Mutating a minibinder against an HTH hxlR-type domain-containing protein

The target was a bacterial HTH hxlR-type domain-containing protein.

Target sequence: MRRYANSTSFKRSNCAVACTLDLIGDKWTLLIIRDMFFGKTRYKEFQDSEEGIPTNILTNRLRKLESAGLVAKSPYQKNPVRYEYRLTEAGRSLGPILKSIINWAGEYIPGVRRPKASQTRTTG

Starting binder sequence: QLDVSKLNEDERRQFSHLEADRRSLSKKLGAEKVERVISIAIANAGEDDDEEALAAVLEIAADDDDNDWQYIYLYNSVRRFYRRLRRRLQ

This is the structural model for those sequences.
Amino acid sequence: MRRYANSTSFKRSNCAVACTLDLIGDKWTLLIIRDMFFGKTRYKEFQDSEEGIPTNILTNRLRKLESAGLVAKSPYQKNPVRYEYRLTEAGRSLGPILKSIINWAGEYIPGVRRPKASQTRTTG
Amino acid sequence: QLDVSKLNEDERRQFSHLEADRRSLSKKLGAEKVERVISIAIANAGEDDDEEALAAVLEIAADDDDNDWQYIYLYNSVRRFYRRLRRRLQ
């Protein structure tokens, strides 16, 4: 059963928290943004992340991020066309949110390691 | 220092994006800090283990705690570009 029309403009409320969750509040989107902060730009690199994002979800989330103005894409190959993805200025402004998530999780969720920039770079 | 004539079409596009980011971040973070981060990234593009370079970048970011991830983003973007370029030109 499809609950929604072709429009993506459903708004639950104008609360800033709710609006933010509507854009980035699923289990995958902030992981993609994290990966971009740490140098990943290509689809396969996001696919190969430790959390194992499914292909159809990755495709959908990259499109949503681009539509929201948080991510931009540009071709880096033509036959076939392949894209690189980068954070816009608005996308880069999410850094403090990710840092707060990491700090909170490191303090309150047992067994969580705080990522170091060097530890996430070995897959490069 | 970079010889733009050696870049292919896709690399020129990537480089123009890096230059746009350099200008935007220089206004936000200060030109001196941004140039230091870029220099560290270029100098360490040939190194597989860049732990010391990242530590140096984080020291530059230390008095600007709200923006430390912007410095990390800049470092990674520049280093990745130069690593790929140097591998292609070998």

None of these binders was made or assayed, so every structure and every effect on binding described here is a prediction.

1. R13L/E51H/N76D made predicted binding far weaker than that of the starting sequence, which stayed the parent. Before the mutations, binder R13 hydrogen-bonded to the backbone of target P75, and binder E51 had no consistent contact. Binder N76, on helix 4, hydrogen-bonded to the backbone of target F37 and lay against F38 and G39. The variant could not be placed reliably on the target. Aspartate lacks the hydrogen-bond donor of asparagine, which made N76D a plausible culprit, but the round did not separate the three mutations.

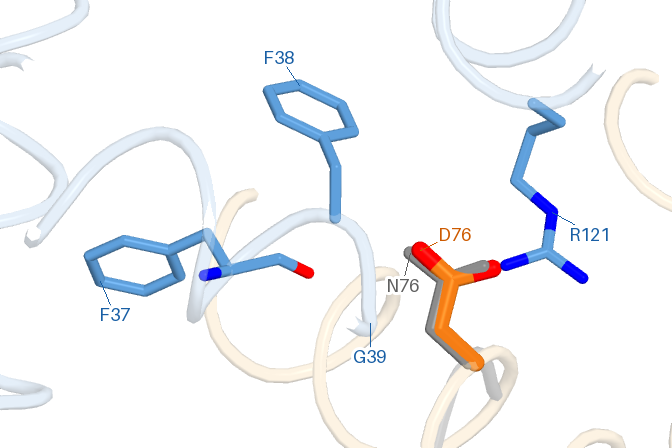
N76D laid onto the earlier design's pose near target F37, F38 and G39, with the old side chain gray, the new one orange and target residues blue. Dashes in these pictures mark polar contacts in a single prediction; the text goes by what most predictions agree on, which may be fewer bonds.

2. R79E left predicted binding about the same. Neither arginine nor glutamate at this helix 4 position kept a contact with the target, which probably explained why a charge reversal was tolerated. Elsewhere, binder R80 lost its salt bridge to target E45, and binder D50 gained a hydrogen bond to the backbone of target Q119. The mutation was not kept.

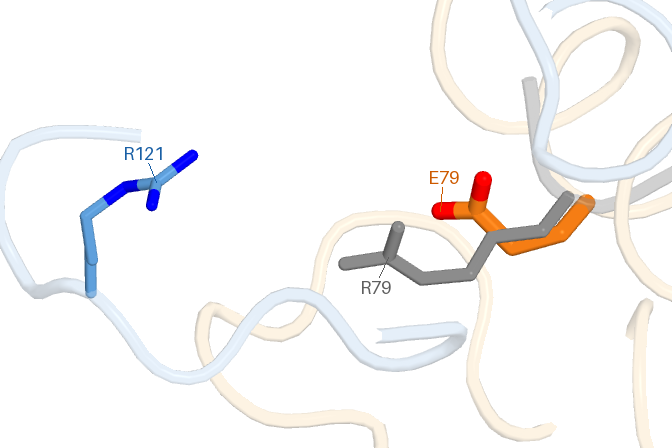
Binder R79E, shown with target R121.

3. With R84E, predicted binding was stronger, and the variant became the parent sequence. Binder R84, on helix 4, had formed salt bridges with target E45 and the target's own E84, but it also pressed against the positively charged target R42. The new glutamate paired with R42 instead. Turning that repulsion into an attraction apparently outweighed the loss of the old salt bridges and of a hydrogen bond between binder Q14 and target E84.

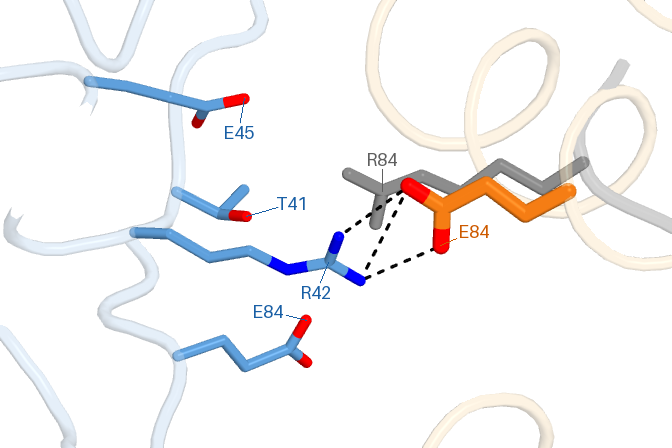
Binder R84E among target T41, R42, E45 and E84.

4. L54A weakened predicted binding and was dropped. Binder L54, on helix 3, had touched target A117 and S118 in the starting model but had no dependable contact in the current parent, whereas the alanine rested against target A117. The contacts therefore did not explain the loss. One possibility was that the larger leucine helped hold the binder's own helices in place.

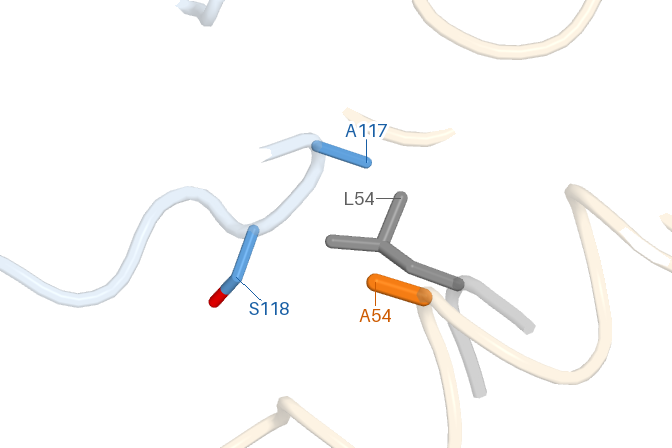
Binder L54A, with target A117 and S118.

5. H17Q/E51S/Q70E produced no appreciable change in predicted binding, and the parent stood. On helix 1, glutamine gave up the contact that binder H17 had made with target R86, while binder position 51 stayed out of the interface. On helix 4, binder Q70 had hydrogen-bonded to target R92, and glutamate made a salt bridge there instead. A gain and a loss may have cancelled, or each mutation may have mattered little.

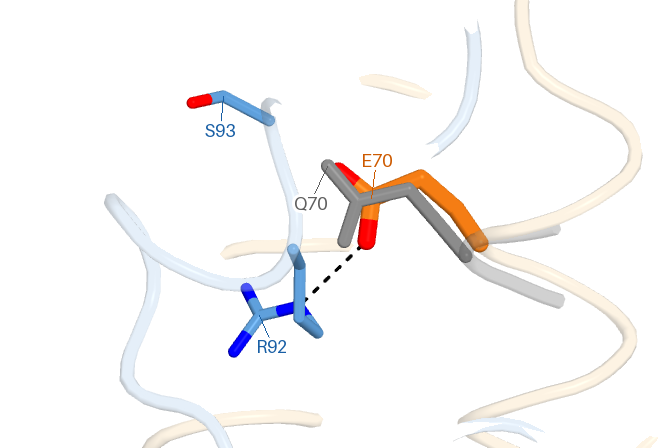
Binder Q70E beside target R92 and S93.

6. Predicted binding was far weaker with R13I/E51P/Y73I, which was discarded. Binder Y73, on helix 4, had nestled among target M36, F37, L87 and R92 and hydrogen-bonded to the L87 backbone. Isoleucine has neither the reach of that ring nor its hydroxyl. The round also removed the binder arginine that bonded to the backbone of target P75 and put a proline into helix 3, where it could have disturbed the fold. No trustworthy model of the complex emerged, and any of the three could have contributed.

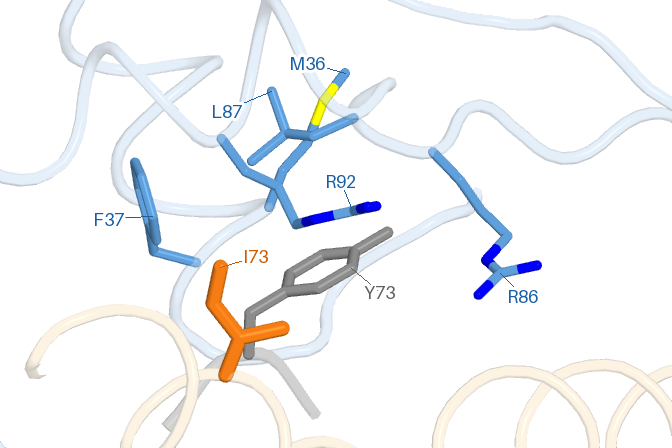
Binder Y73I, with target M36, F37, L87 and R92.

7. L58F had essentially no effect on predicted binding and was not carried forward. Binder L58, on helix 3, only grazed target A117, and the larger phenylalanine made fuller contact with it. An alanine offers a ring little surface to bury, which may be why the closer fit brought no benefit.

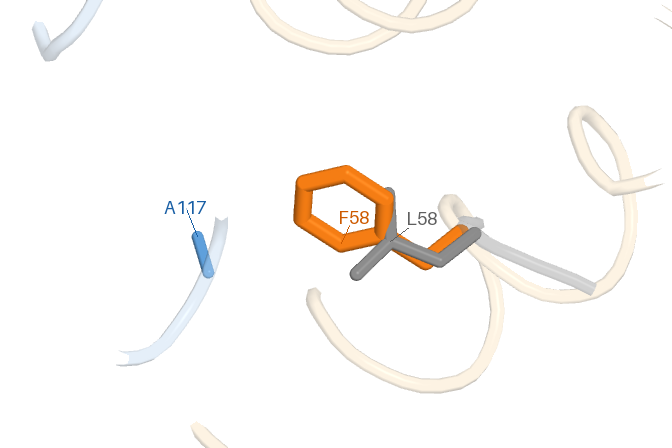
Binder L58F next to target A117.

8. L58K also left predicted binding level with the parent, so leucine stayed. The lysine brushed target A117 as lightly as the leucine had. With aliphatic, aromatic and charged side chains all faring alike, binder position 58 seemed to be a permissive site at the rim of the interface.

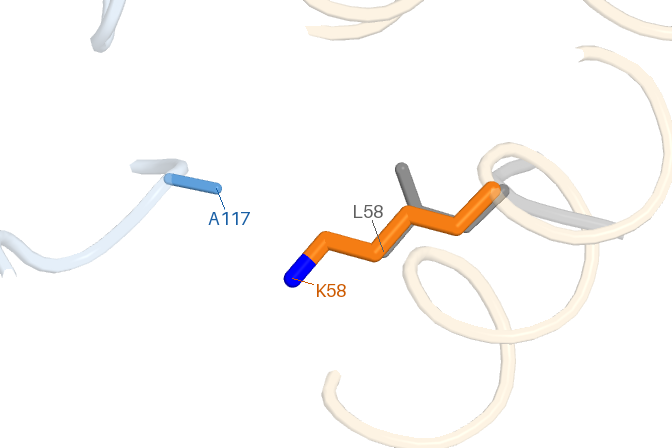
Binder L58K next to target A117.

9. L54S gave weaker predicted binding and was set aside. The serine made only glancing contact with target A117, and the parent's leucine had no persistent contact to lose, so again the interface offered no explanation. Since alanine and serine both did worse, the likeliest reading was that binder position 54 needed hydrophobic bulk, perhaps to support the fold.

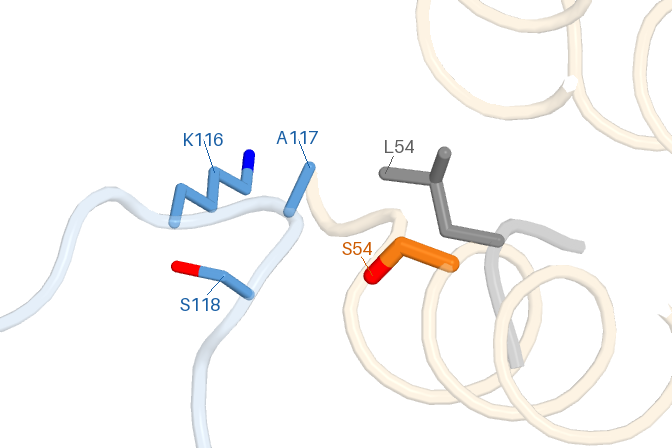
Binder L54S, with target K116, A117 and S118.

10. After I72L, predicted binding was about the same, and the parent was retained. Binder I72, on helix 4, lay against target F38 and A117, while leucine kept only the F38 contact. The two isomers are similarly hydrophobic, and either appeared able to cover that aromatic ring.

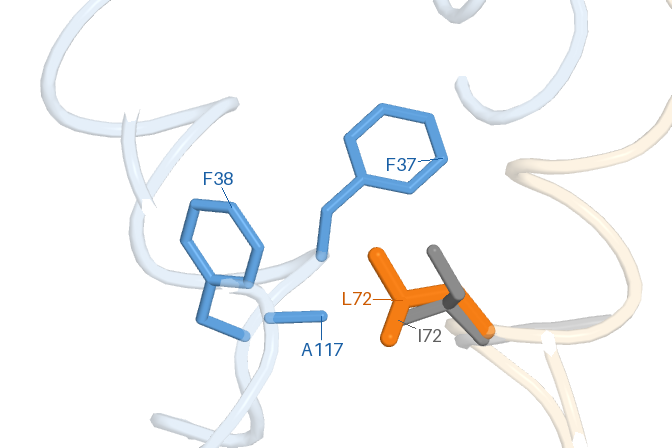
Binder I72L near target F37, F38 and A117.

11. R80Y made predicted binding far weaker and was rejected. Binder R80, on helix 4, had hydrogen-bonded to the backbone of target G39 and formed a salt bridge with target E45, despite lying near the like charge of target R42. With tyrosine, the binder's placement became too uncertain to read contacts from. This single mutation tied the loss to position 80, and it suggested that a rigid, neutral ring could not replace arginine's flexible reach and hydrogen-bond donors, or simply did not fit.

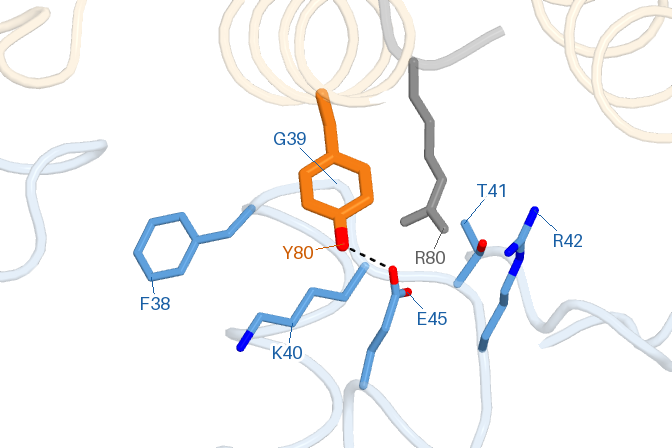
Binder R80Y among target G39, T41, R42 and E45.

12. L18G barely moved predicted binding and was not adopted. Neither residue at this helix 1 position engaged the target consistently. Nearby, binder R13 lost its hydrogen bond to the backbone of target P75 and came close to the like charge of target K78. The lack of a penalty hinted that this hydrogen bond was dispensable.

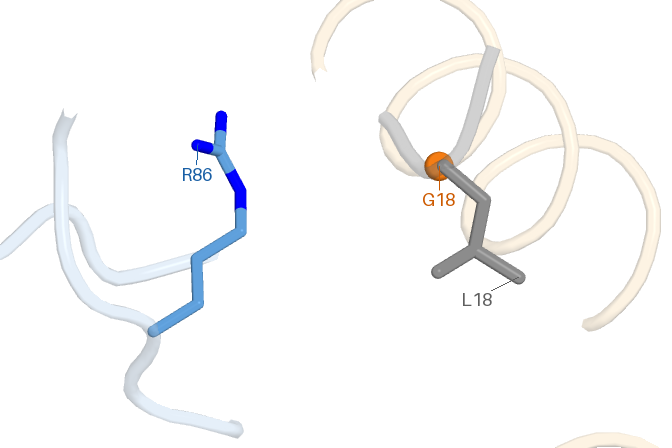
Binder L18G, shown with target R86.

13. With H17L, predicted binding stayed comparable, and histidine remained in the parent. The leucine lost the contact between binder H17 and target R86 and only skimmed target S74. Together with round 5, where glutamine also let go of R86, this suggested that the histidine contributed little.

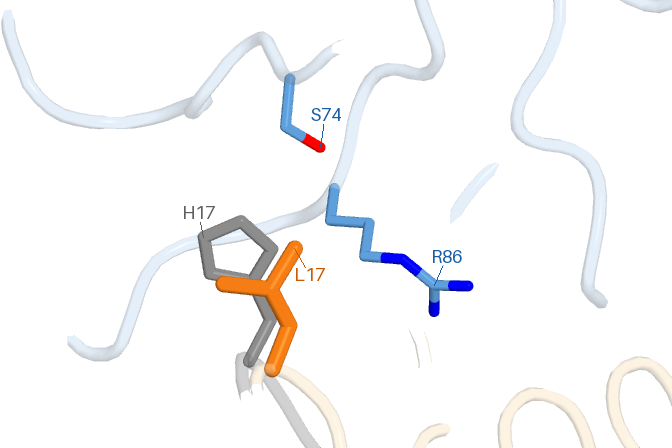
Binder H17L, with target S74 and R86.

14. D10F strengthened predicted binding and joined R84E in the parent sequence. Binder D10, on helix 1, had contacted target Y76 and Q77 and hydrogen-bonded to the backbone of K78. Phenylalanine lay along the whole target stretch from P75 to K78. Proline, tyrosine and the aliphatic parts of glutamine and lysine offer nonpolar surface, which probably suited a ring better than a carboxylate. Binder Q14 also regained its hydrogen bond to target E84, while binder R13 lost its bond to the target P75 backbone.

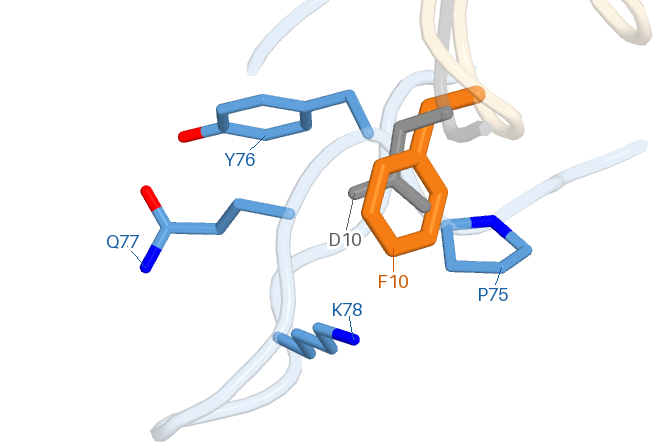
Binder D10F alongside target P75, Y76, Q77 and K78.

15. Q14H/Y73I/N76M left predicted binding far weaker, and none of it was kept. Binder I73 still touched target F37 and R92 but no longer reached M36 or L87, including the L87 backbone. Binder M76 stayed against target F38 and G39 without the hydrogen bond to the F37 backbone, and binder H14 lost glutamine's bond to target E84. Binder H17, W69 and Q70 shed interactions too. Positions 73 and 76 had each figured in an earlier large loss, which pointed to their bonds with the target backbone, although neither was mutated alone.

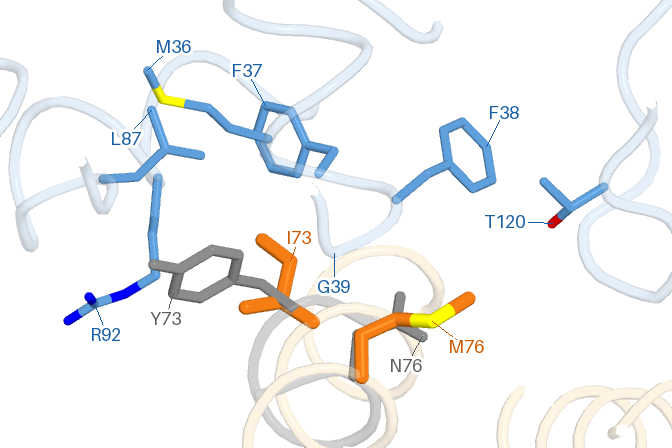
Binder Y73I and N76M, with target M36, F37, F38, G39, L87 and R92.

16. S24E was neutral for predicted binding, so the parent kept its serine. That helix 1 residue had been only marginally in touch with target E89 and R92. The longer glutamate formed a salt bridge with target R92 but also ran up against the negative charge of target E89, and the two effects plausibly offset each other.

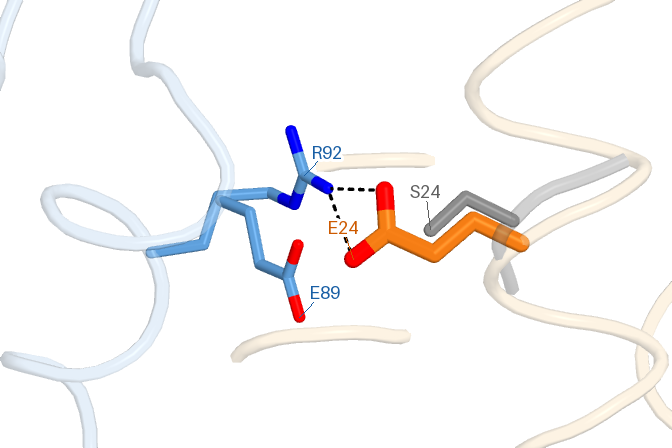
Binder S24E near target E89 and R92.

17. D68V/W69L/E84R gave stronger predicted binding and became the parent sequence, retaining D10F while undoing round 3. On helix 4, binder V68 still leaned on target K99, without aspartate's salt bridge. Binder L69 kept tryptophan's contacts with target F37, F38, G95, L98 and K99, losing only I102. The restored binder R84 paired with target E84 and again sat near target R42. Binder D21 and S24 engaged target R92 more closely, while binder D65, Q70 and N76 each gave up an interaction. Compact aliphatic residues may have seated the helix better, but no mutation could be credited individually, and the return to arginine could even have been a cost that the others covered.

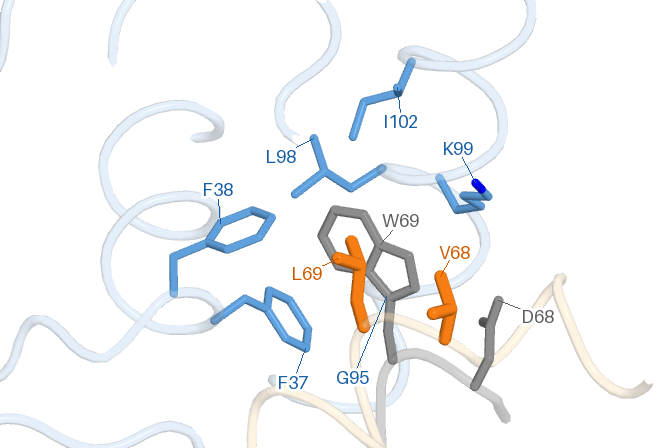
Binder W69L and D68V among target F37, F38, G95, L98, K99 and I102.

18. Predicted binding became far weaker with D21T/L25W/N67V, and the parent was unchanged. Binder D21, on helix 1, had formed a salt bridge with target R92, which threonine hardly reached. Binder W25 contacted R92 as leucine had, and binder loop position 67 remained at the fringe of target P96. Binder S24 also lost its hydrogen bond to target R92, and binder H17 came away from target R86, though helix 4 picked up some interactions. The missing charge, or a bulky tryptophan displacing helix 1, could have accounted for the result.

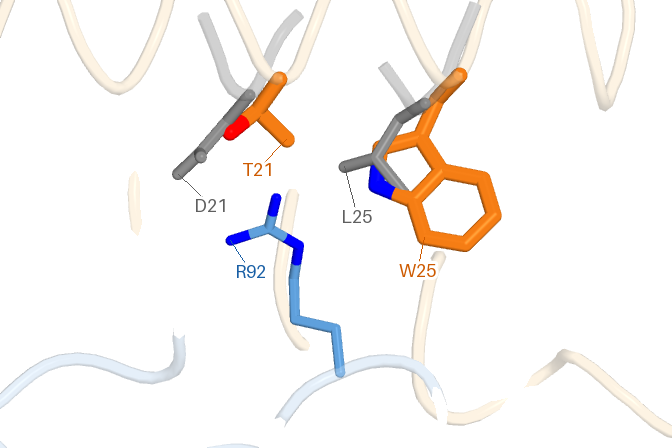
Binder D21T and L25W beside target R92.

19. I72S weakened predicted binding and was not kept. Serine lost the contact with target F38 and hydrogen-bonded to the backbone of target A117 instead. New contacts from binder D65 to target T120, and from binder V68 to target S118 and T120, did not make up the difference. Since leucine had been tolerated in round 10, binder position 72 appeared to need a hydrophobic side chain large enough to cover target F38.

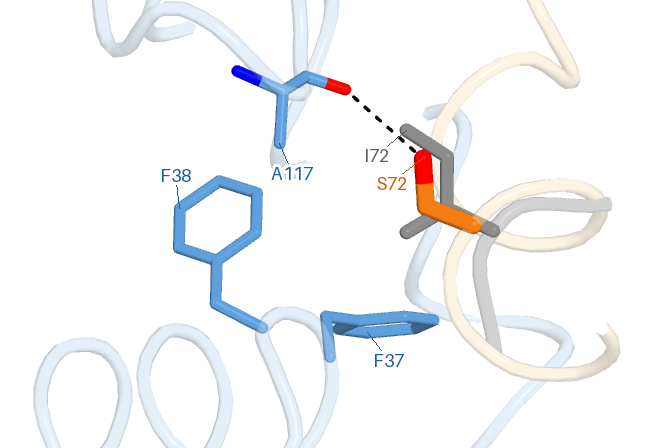
Binder I72S near target F37, F38 and A117.

The best design overall came from round 17. It differed from the start by D10F/D68V/W69L, its predicted binding was far stronger, and its interface was modelled with confidence.

Final binder sequence: QLDVSKLNEFERRQFSHLEADRRSLSKKLGAEKVERVISIAIANAGEDDDEEALAAVLEIAADDDDNVLQYIYLYNSVRRFYRRLRRRLQ

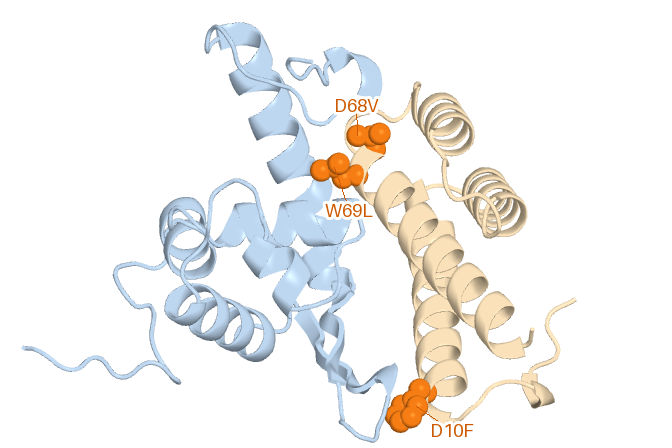
The whole final complex, with the target pale blue, the binder pale orange and the side chains that differ from the start as orange spheres.

For this target, the predictions favored a binder that laid helix 4 across target M36 to G39 and the neighboring helix bearing R92 to K99. They favored an aliphatic residue such as isoleucine or leucine at binder position 72 to cover target F38. The best design also had binder V68 against target K99 and binder L69 in the adjoining hydrophobic patch, a pair tested only together with E84R. Binder Y73, N76 and R80 hydrogen-bonded to the target backbone at L87, F37 and G39, respectively. Every variant that replaced any of them had far weaker predicted binding, although only R80 was changed alone.

On helix 1, the predictions favored phenylalanine at binder position 10 against target P75 to K78 and, less certainly, an acidic residue at binder position 21 facing target R92. Binder position 84 faced mixed charges: glutamate won the direct comparison, yet the best design carried arginine. Binder positions 17, 18, 24, 58 and 79 tolerated the substitutions tried without gaining from them. The changes to avoid were replacing the helix 4 residues that bonded to the target backbone, putting a small polar residue at binder position 72, and shrinking binder L54, which mattered despite having no lasting contact with the target.